# Shaping an antibody against a nucleoside diphosphate kinase regulator

The surface this antibody covers is mostly helical, with a loop between its main helices and many charged side chains. It belongs to the nucleoside diphosphate kinase regulator of Burkholderiales.

Target sequence: MNFSSSSSSSTLAAAPQPVRERTLTQLDHARLSRLLDSQDDPGEVLSEMLDMSEVVDPREIAADIVTMNSRVLLADAGGARPQELTLCYPEQAQASQGKVSVLSPVGASLLGAQVGRTVQWTPPGGAARQALVQALLYQPEAAGDFLR

Starting antibody Fv: VH: EVQLQESGPSLVKPSQTLSLTCSVTGDFRSSRKWSWIRKFPGNKLEYMGYISRLGVARYHPSLKSRISITRDTSKNQYYLQLNSVTTEDTATYYCARSGLDYWGQGTSVTVSS VL: DIVLTQSPATLSVTPGDSVSLSCRASQSVGDFLHWYQQKSHESPRLLIKYATELASGIPSRFSGSGSGTDFTLSINSVETEDFGMYFCQQSFGRIRTFGGGTKLEIK

The predicted pose of the binder on its target:
């Protein structure tokens, strides 16, 4: 029996959730489209997500989907303690408070992701990283905040 | 400065394919989307669809069965094909940037036998 | 589709008058509503973006208001160069749509 291979769950992490399987609210899609129109070089990941994702009414989005202003708990594949992040628009970003911009690599990777799925991003100048979306601690839509 | 220029035939026969070109200068950003819009006689505007520089296209549902928007990124050109045209497709055709803040001058197309 | 209904269809005024043009959406579009001017033989020109933001180079006599379903374009003291067609356009839905237009003409 090869316990180390099966106990080495870090070597068999699930594939990152593809962009085409993401879900956005109509309001987030409209606002992010406005944001991308204002950027000189916003990157291809977020642009592709806006083109490929399913778009639903905010009142119909599943409570386990990361939306703008959601607070999430990420579990790094490296075994570090789970990290709490809030996904936000760039002007609200504050790294010291865990508020990450949707334009950042990690922020873009979170948008539209489902709890239980893996996300992947590449920090500037760094190697690709993966994390499990362990929990969604706050979703505006689930809390009835449809215009936030 | 962003500039857009439409080109193509001014007269197309019914049942043929209308083919138009939008040439763009001054904007090469990969996140940009380029739209086609037409204005019918009587001043009614219809958004036809868009294509991103990445090649993802979306179309007005009423046109989906006969419209194609494509691109050549090396020329920064965007193309409209509209199949099986009828006299109802007579219009001035415009290309525009995704925010509809920059428009071409428009090209008038008549569909007539 | 999100239907935009503009009223009136035609508005006849004398230069110097102040006017308001209406656009009503069939469902809420938030502030994702834009206004365009089109003069004869010209391409549409963006006037107001996102309901209230004056576009670059547009005179301050133009202003926009509203949110949700009801929107207004106001022109304070109409000038002779302002006559032409005015369209609203929404960018909230997956496919953009235009209103039917209001013709502003000299009385």
């Amino acid at each position: 029996m090869n316990f180390s291979s099966s106990s080495s769950s870090s070597t068999l992490a699930a594939a990152p959730q593809p962009v085409r399987e993401r879900t956005l609210t109509q309001l987030d899609h409209a606002r992010l489209s406005r944001l991308l129109d204002s950027q000189d070089d916003p990157g291809e990941v977020l642009s592709e997500m806006l083109d490929m994702s399913e778009v639903v009414d905010p009142r119909e989005i599943a409570a386990d989907i990361v939306t703008m202003n959601s607070r999430v708990l990420l579990a790094d594949a490296g075994g570090a303690r789970p990290q709490e992040l809030t996904l936000c628009y760039p002007e609200q970003a504050q790294a010291s408070q865990g508020k990450v911009s949707v334009l950042s690599p990690v922020g873009a990777s979170l948008l539209g992701a489902q709890v239980g799925r893996t996300v992947q991003w590449t920090p500037p100048g760094g190697a690709a990283r993966q994390a499990l979306v362990q929990a969604l601690l706050y979703q505006p839509e689930a809390a009835g905040d449809f215009l936030r | 400065e962003v500039q857009l220029q439409e080109s193509g035939p001014s007269l197309v026969k019914p049942s043929q394919t209308l083919s138009l070109t939008c040439s763009v200068t001054g904007d090469f950003r990969s996140s940009r989307k380029w739209s086609w819009i037409r204005k019918f006689p009587g001043n009614k505007l219809e958004y036809m669809g868009y294509i991103s520089r990445l090649g993802v296209a979306r179309y007005h549902p009423s046109l989906k069965s006969r419209i194609s928007i494509t691109r050549d990124t090396s020329k920064n050109q965007y193309y409209l094909q509209l199949n099986s045209v009828t006299t109802e497709d007579t219009a001035t055709y415009y290309c525009a940037r995704s925010g509809l803040d920059y428009w071409g001058q428009g090209t008038s197309v008549t569909v007539s036998s | 589709d999100i239907v935009l209904t503009q009223s009136p269809a035609t508005l006849s005024v004398t230069p110097g008058d102040s006017v308001s043009l209406s656009c009503r959406a069939s469902q809420s579009v938030g502030d994702f509503l834009h206004w365009y001017q089109q003069k004869s033989h010209e391409s549409p020109r963006l006037l107001i973006k996102y309901a209230t933001e004056l576009a670059s180079g547009i005179p301050s006599r133009f202003s926009g208001s509203g949110s949700g379903t009801d929107f207004t374009l106001s022109i304070n003291s109409v000038e002779t160069e302002d006559f032409g067609m005015y369209f609203c356009q929404q960018s909230f839905g997956r496919i953009r749509t235009f209103g039917g237009g209001t013709k502003l003409e000299i009385k």

H: and L: mark the antibody's heavy and light chains, and residues without a prefix are the target's. Numbering is sequential along each chain. All structures and outcomes here are computed predictions, not measurements.

## The heavy chain from Asp37 to Asp51

The first variant puts phenylalanine in place of H:Arg58 and proline in place of H:Gly99. It is predicted to bind more tightly than the start and becomes the current lead. The arginine's hydrogen bond to the Asp51 backbone gives way to ring packing on that residue. Proline makes no lasting contact, though it may stiffen its loop. Meanwhile, H:Lys33 moves its salt bridge from Asp51 to Asp37, and packing appears at Pro42 and Ser47.

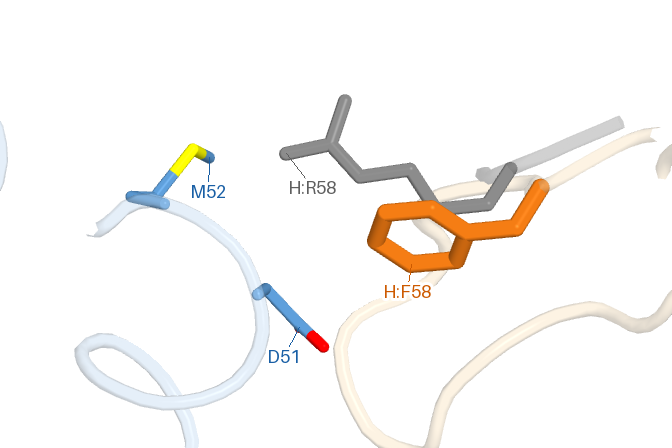
Phenylalanine (orange) in place of H:Arg58 (gray), with target residues Asp51 and Met52 in blue. Here and below, any dashes link polar atoms that lie close in one sampled model; the discussion ignores those that don't recur across predictions.

Next come valine in place of H:Arg32, phenylalanine in place of H:Arg53, leucine in place of H:Ser98 and arginine in place of L:Tyr50. The predicted effect is strongly negative. No reliable pose emerges. In the lead, H:Arg53 rests on Pro42 and L:Tyr50 on Arg34, where an incoming arginine might be repelled.

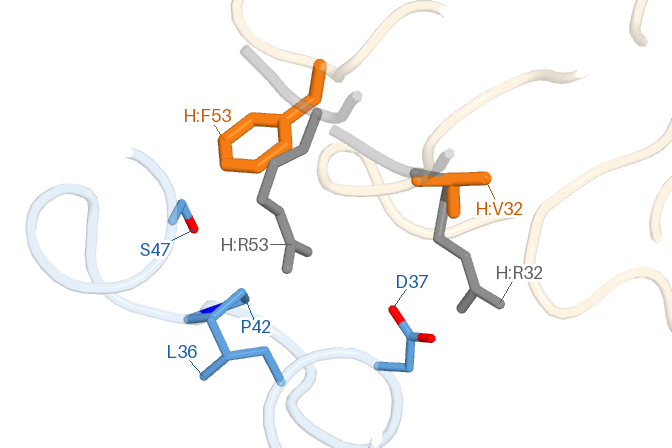
Phenylalanine in place of H:Arg53 and valine in place of H:Arg32, overlaid on the lead's pose near Asp37 and Pro42.

A variant with tyrosine in place of H:Arg53, asparagine in place of H:Leu54, glycine in place of L:Asp31 and leucine in place of L:Phe32 is far less likely to bind, by the model. The pose shifts, and the tyrosine hydrogen-bonds to Glu48 and the Glu44 backbone. Both light-chain positions let go of Arg34, however, and their lost salt bridge and packing probably outweigh that gain.

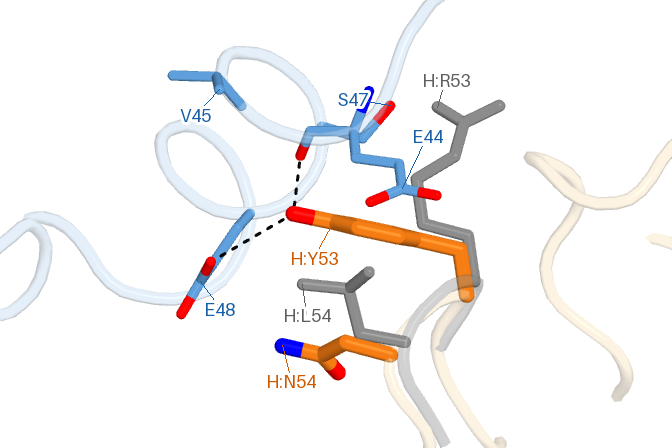
Tyrosine in place of H:Arg53 and asparagine in place of H:Leu54 near Glu44 and Glu48, with the lead overlaid on the new pose.

Leucine in place of H:Arg29 with arginine in place of H:Leu54 is predicted to be tolerated, without advantage, so the lead stays. Position 29 has no stable contact either way. The new arginine keeps leucine's packing on Ser47 and Glu48 and pairs its charge with Asp51. Other bonds form too, but L:Arg94 loses its hydrogen bond to the Ser53 backbone.

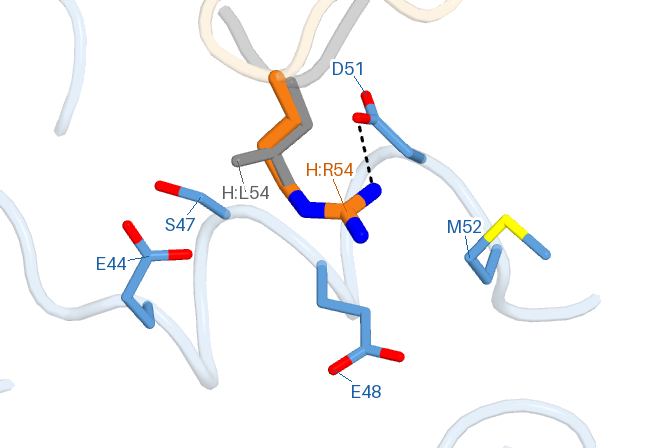
Arginine in place of H:Leu54, beside Ser47, Glu48 and Asp51.

## The two helices bearing Arg34 and Asp51

Aspartate in place of both L:Tyr50 and L:Phe92 is predicted to impair binding. L:Asp50 forms a salt bridge with Arg34, but L:Glu53 loses its own. L:Asp92 bonds to Gln26 through its backbone yet gives up Leu27 and Ala30, nonpolar residues that presumably suit a ring better than a charge.

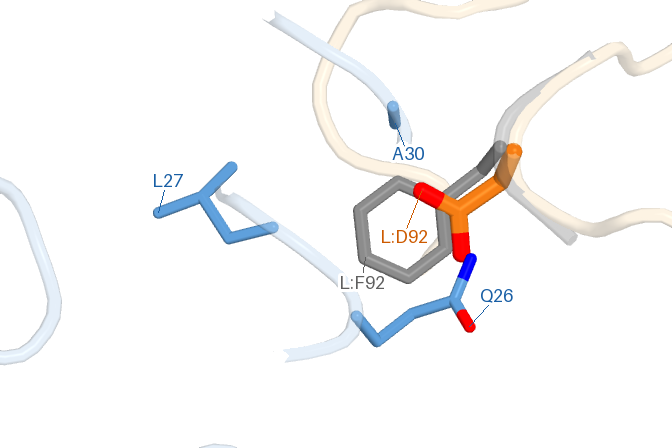
Aspartate in place of L:Phe92, beside Gln26, Leu27 and Ala30.

With threonine in place of H:Ser30, asparagine in place of H:Lys33, arginine in place of H:Leu54 and tyrosine in place of L:Phe92, predicted binding is about the same, and the lead is retained. A salt bridge to Asp37 disappears with the lysine while the arginine makes one to Glu44, possibly an even trade. Tyrosine covers Gln26 and Leu27, and threonine holds no contact.

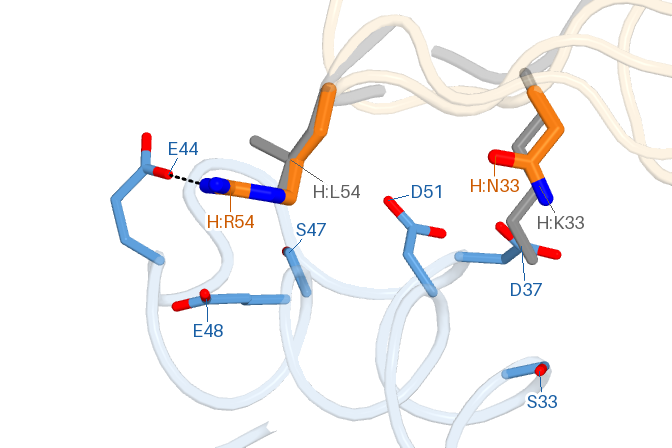
Arginine in place of H:Leu54 and asparagine in place of H:Lys33, with Asp37, Glu44 and Glu48.

Another variant takes tyrosine in place of both H:Leu54 and L:Phe32, asparagine in place of L:Phe92 and alanine in place of L:Gly93. It is predicted to be severely damaging. Without a dependable pose the cause is uncertain, though it alters both phenylalanines that lie along the helix from Gln26 to Arg34.

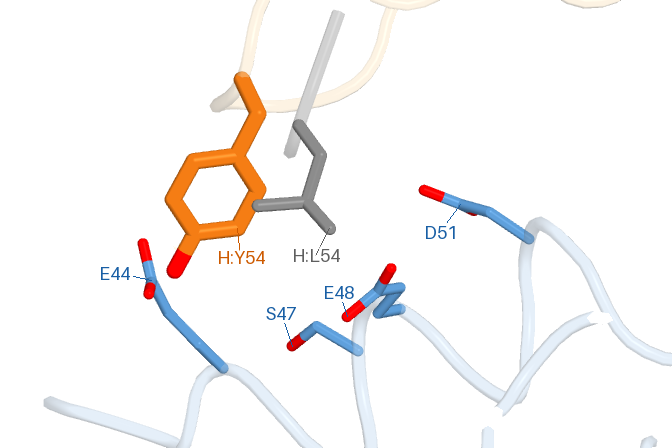
Tyrosine in place of H:Leu54, superimposed on the lead's pose near Ser47 and Glu48.

Given asparagine in place of H:Ser52 and tyrosine in place of H:Leu54, the antibody is predicted to bind much more weakly. Asparagine preserves the hydrogen bond to Asp51, and tyrosine leaves Ser47 to reach Glu44. Their neighbours H:Arg53 and H:Val56 lose their packing on Pro42 and Asp51, suggesting that the added bulk unseats the loop.

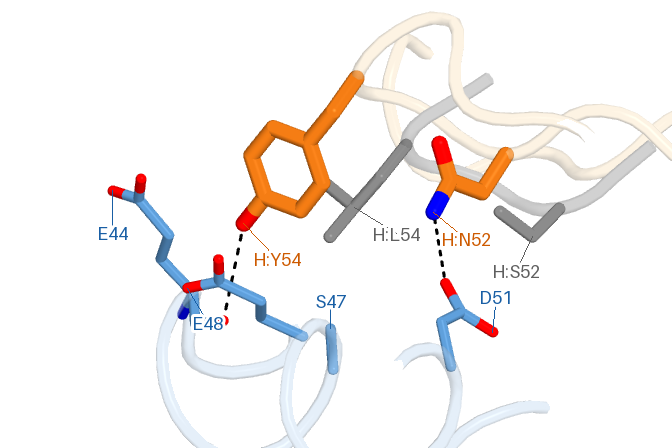
Tyrosine in place of H:Leu54 and asparagine in place of H:Ser52, with Glu44, Glu48 and Asp51.

Leucine in place of H:Phe58 and tyrosine in place of L:Asp31 make binding far less likely, by the model. The variant cannot be placed with confidence. It removes a ring from Asp51 and a complementary charge from Arg34, and either loss could matter.

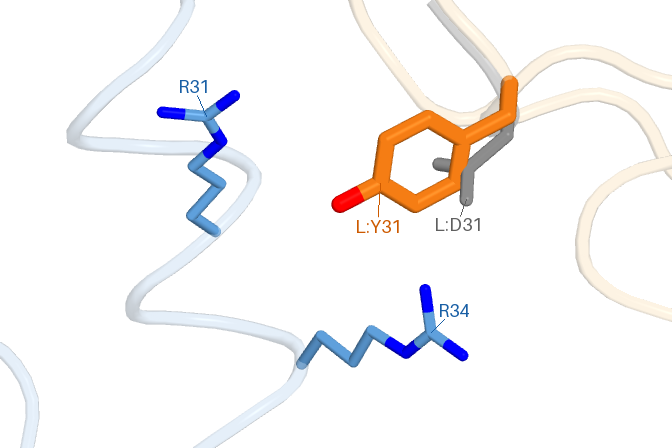
Tyrosine in place of L:Asp31, laid onto the lead's pose beside Arg31 and Arg34.

For threonine in place of H:Ser52, arginine in place of H:Phe58, glycine in place of H:Pro99 and isoleucine in place of L:Gly30, the predicted effect is negative. Positions 58 and 99 revert to the start, and the packing gained at Pro42 and Ser47 vanishes. Threonine also lacks serine's hydrogen bond to Asp51. Isoleucine reaches Leu27, apparently without making up the difference.

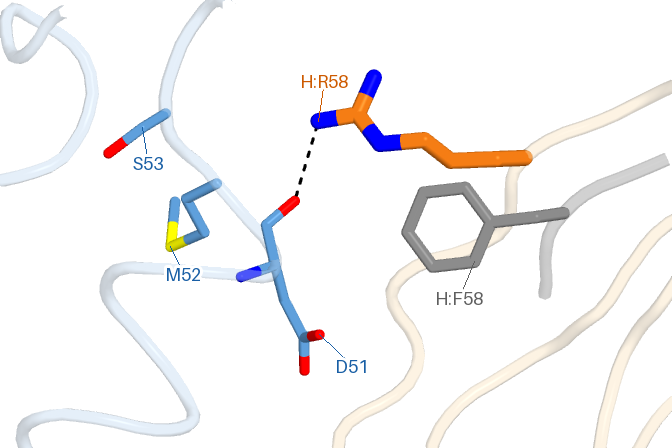
Arginine in place of H:Phe58, near Asp51, Met52 and Ser53.

Glutamate in place of both H:Arg32 and H:Ser52, asparagine in place of L:Tyr50 and aspartate in place of L:Ser91 are predicted to be roughly neutral and are not adopted. H:Glu52 puts a like charge beside Asp51, while the other new acids make no firm contact. Fresh bonds may compensate, including L:Asn50 to Arg34 and H:Arg53 to Asp37.

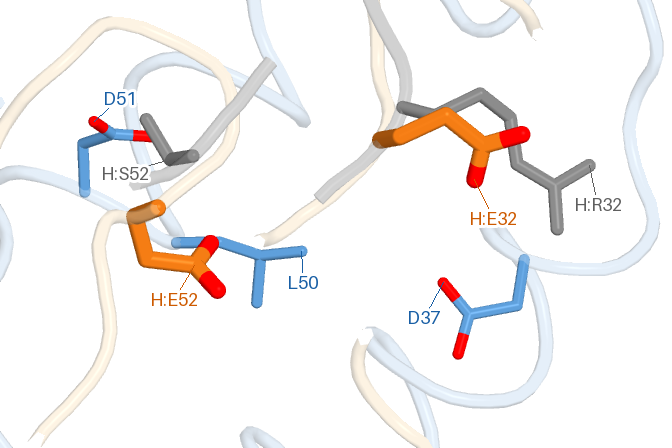
Glutamate in place of H:Ser52 and H:Arg32, with Asp37 and Asp51.

Lysine in place of H:Arg29, glutamine in place of H:Leu54, leucine in place of L:Phe32 and threonine in place of L:Tyr50 are predicted to impair binding greatly. No trustworthy pose results. One plausible cause is the removal of both rings from Arg34, since aromatic faces suit arginine's flat, charged tip.

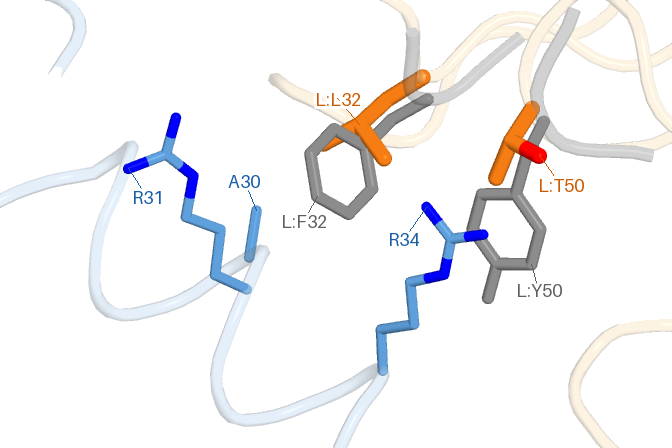
Leucine in place of L:Phe32 and threonine in place of L:Tyr50, overlaid on the lead's pose at Ala30, Arg31 and Arg34.

## The Leu27 patch and the acidic side

With valine in place of L:Gly30 and tyrosine in place of L:Phe92, the variant is predicted to bind more tightly and becomes the current lead. Tyrosine retains the ring's packing on Gln26, Leu27 and Ala30 and adds a backbone hydrogen bond to Gln26. Valine just grazes Leu27 and Leu147, where glycine made no contact. Either change could be responsible.

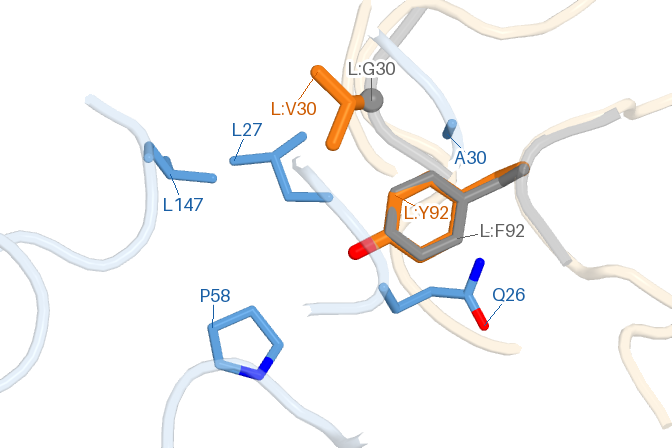
Tyrosine in place of L:Phe92 and valine in place of L:Gly30, with Gln26, Leu27, Ala30 and Leu147.

Tyrosine in place of H:Arg32 with aspartate in place of L:Tyr92 is predicted to be very damaging. The pose is unresolved. In the lead, the arginine bonds to the Asp37 backbone and the ring covers Leu27 and Ala30, so aspartate may again be a poor match for that patch.

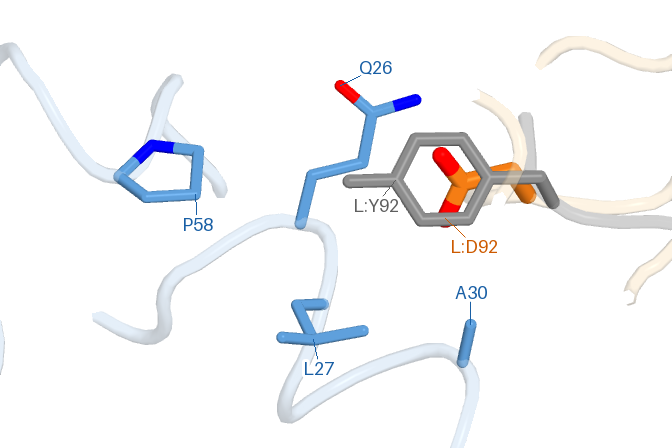
Aspartate in place of L:Tyr92, near Gln26, Leu27 and Ala30.

Leucine in place of H:Arg29 and arginine in place of H:Leu54 return, now with glutamate in place of L:Asp31 and serine in place of L:Arg96. The set is predicted to improve binding and becomes the current lead. H:Arg54 keeps leucine's packing and bridges to both Glu44 and Asp51, while L:Glu31 maintains the salt bridge to Arg34. H:Arg32 gains a bridge to Asp40 as H:Lys33 loses its own to Asp37. Neither H:Leu29 nor L:Ser96 holds a contact. The heavy-chain pair was neutral earlier, so the gain seems to involve the light-chain differences.

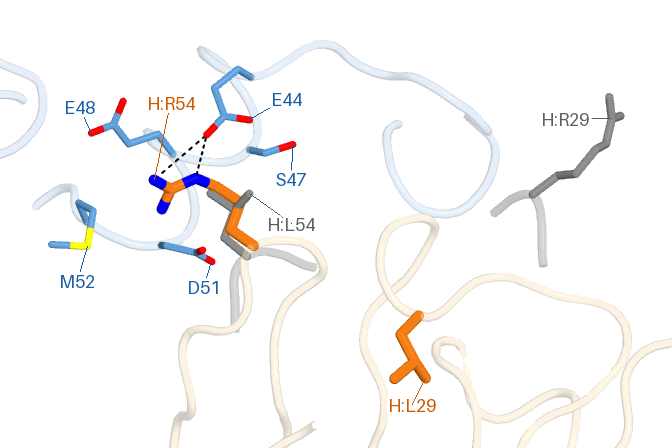
Arginine in place of H:Leu54 and leucine in place of H:Arg29, with Glu44, Ser47, Glu48 and Asp51.

Tyrosine in place of L:Glu31, methionine in place of L:Tyr92, leucine in place of L:Gly93 and asparagine in place of L:Arg94 have a negative predicted effect. Position 31 loses its salt bridge, methionine misses Ala30, and hydrogen bonds to Gln26 and the Leu50 backbone disappear. Leucine's new packing on Gln26 seems insufficient in return.

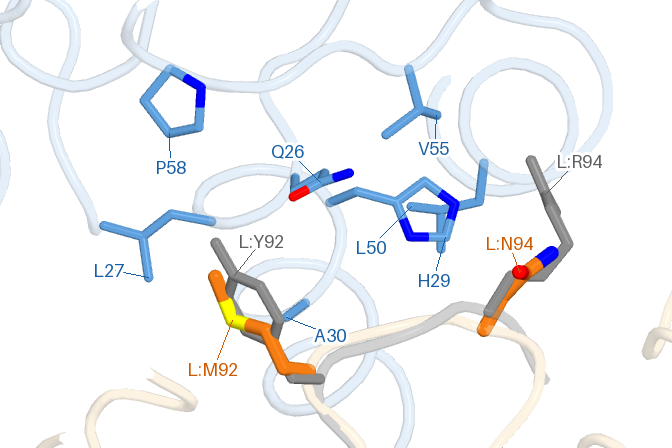
Methionine in place of L:Tyr92 and asparagine in place of L:Arg94, with Gln26, Leu27, His29 and Leu50.

A variant carrying lysine in place of L:Tyr92 and glutamate in place of L:Arg94 is predicted to bind far more weakly. Lysine keeps only the packing on Gln26. Glutamate cannot donate arginine's hydrogen bond to the Leu50 backbone, which probably adds to the loss.

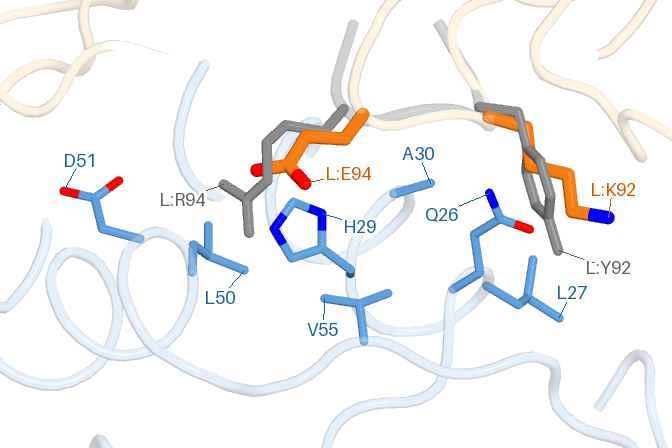
Lysine in place of L:Tyr92 and glutamate in place of L:Arg94, with Gln26, Leu27, Ala30 and Leu50.

## The whole interface

The best design is the current lead, which is far more likely to bind than the start, by the model. It carries H:Leu29, H:Arg54, H:Phe58, H:Pro99, L:Val30, L:Glu31, L:Tyr92 and L:Ser96.

Final sequence: VH: EVQLQESGPSLVKPSQTLSLTCSVTGDFLSSRKWSWIRKFPGNKLEYMGYISRRGVAFYHPSLKSRISITRDTSKNQYYLQLNSVTTEDTATYYCARSPLDYWGQGTSVTVSS VL: DIVLTQSPATLSVTPGDSVSLSCRASQSVVEFLHWYQQKSHESPRLLIKYATELASGIPSRFSGSGSGTDFTLSINSVETEDFGMYFCQQSYGRISTFGGGTKLEIK

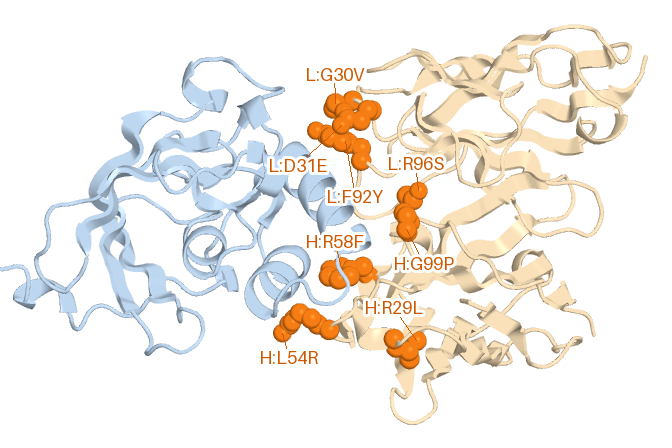
The final complex, with the target pale blue, the antibody pale orange and side chains that differ from the start as orange spheres.

Every variant combines changes, so preferences at single positions are inferences. On the light chain, the predictions favor an aromatic ring at L:92 over Gln26, Leu27 and Ala30, with valine at L:30 alongside. They favor surrounding Arg34 with acids at L:31 and L:53 and the rings of L:Phe32 and L:Tyr50, although asparagine at L:50 is tolerated in one combination. L:Arg94 supplies a hydrogen bond to the target backbone.

On the heavy chain, the predictions favor arginines at H:32, H:53 and H:54 along the acidic stretch from Asp37 to Asp51, with leucine also workable at H:54. H:Ser52 hydrogen-bonds to Asp51, while H:Val56 and H:Phe58 lie against it.

The predictions argue against nonaromatic residues at L:92, losing the acid at L:31, replacing L:Phe32, L:Arg94, H:Arg53 or H:Phe58, and putting tyrosine, asparagine or glutamine at H:54.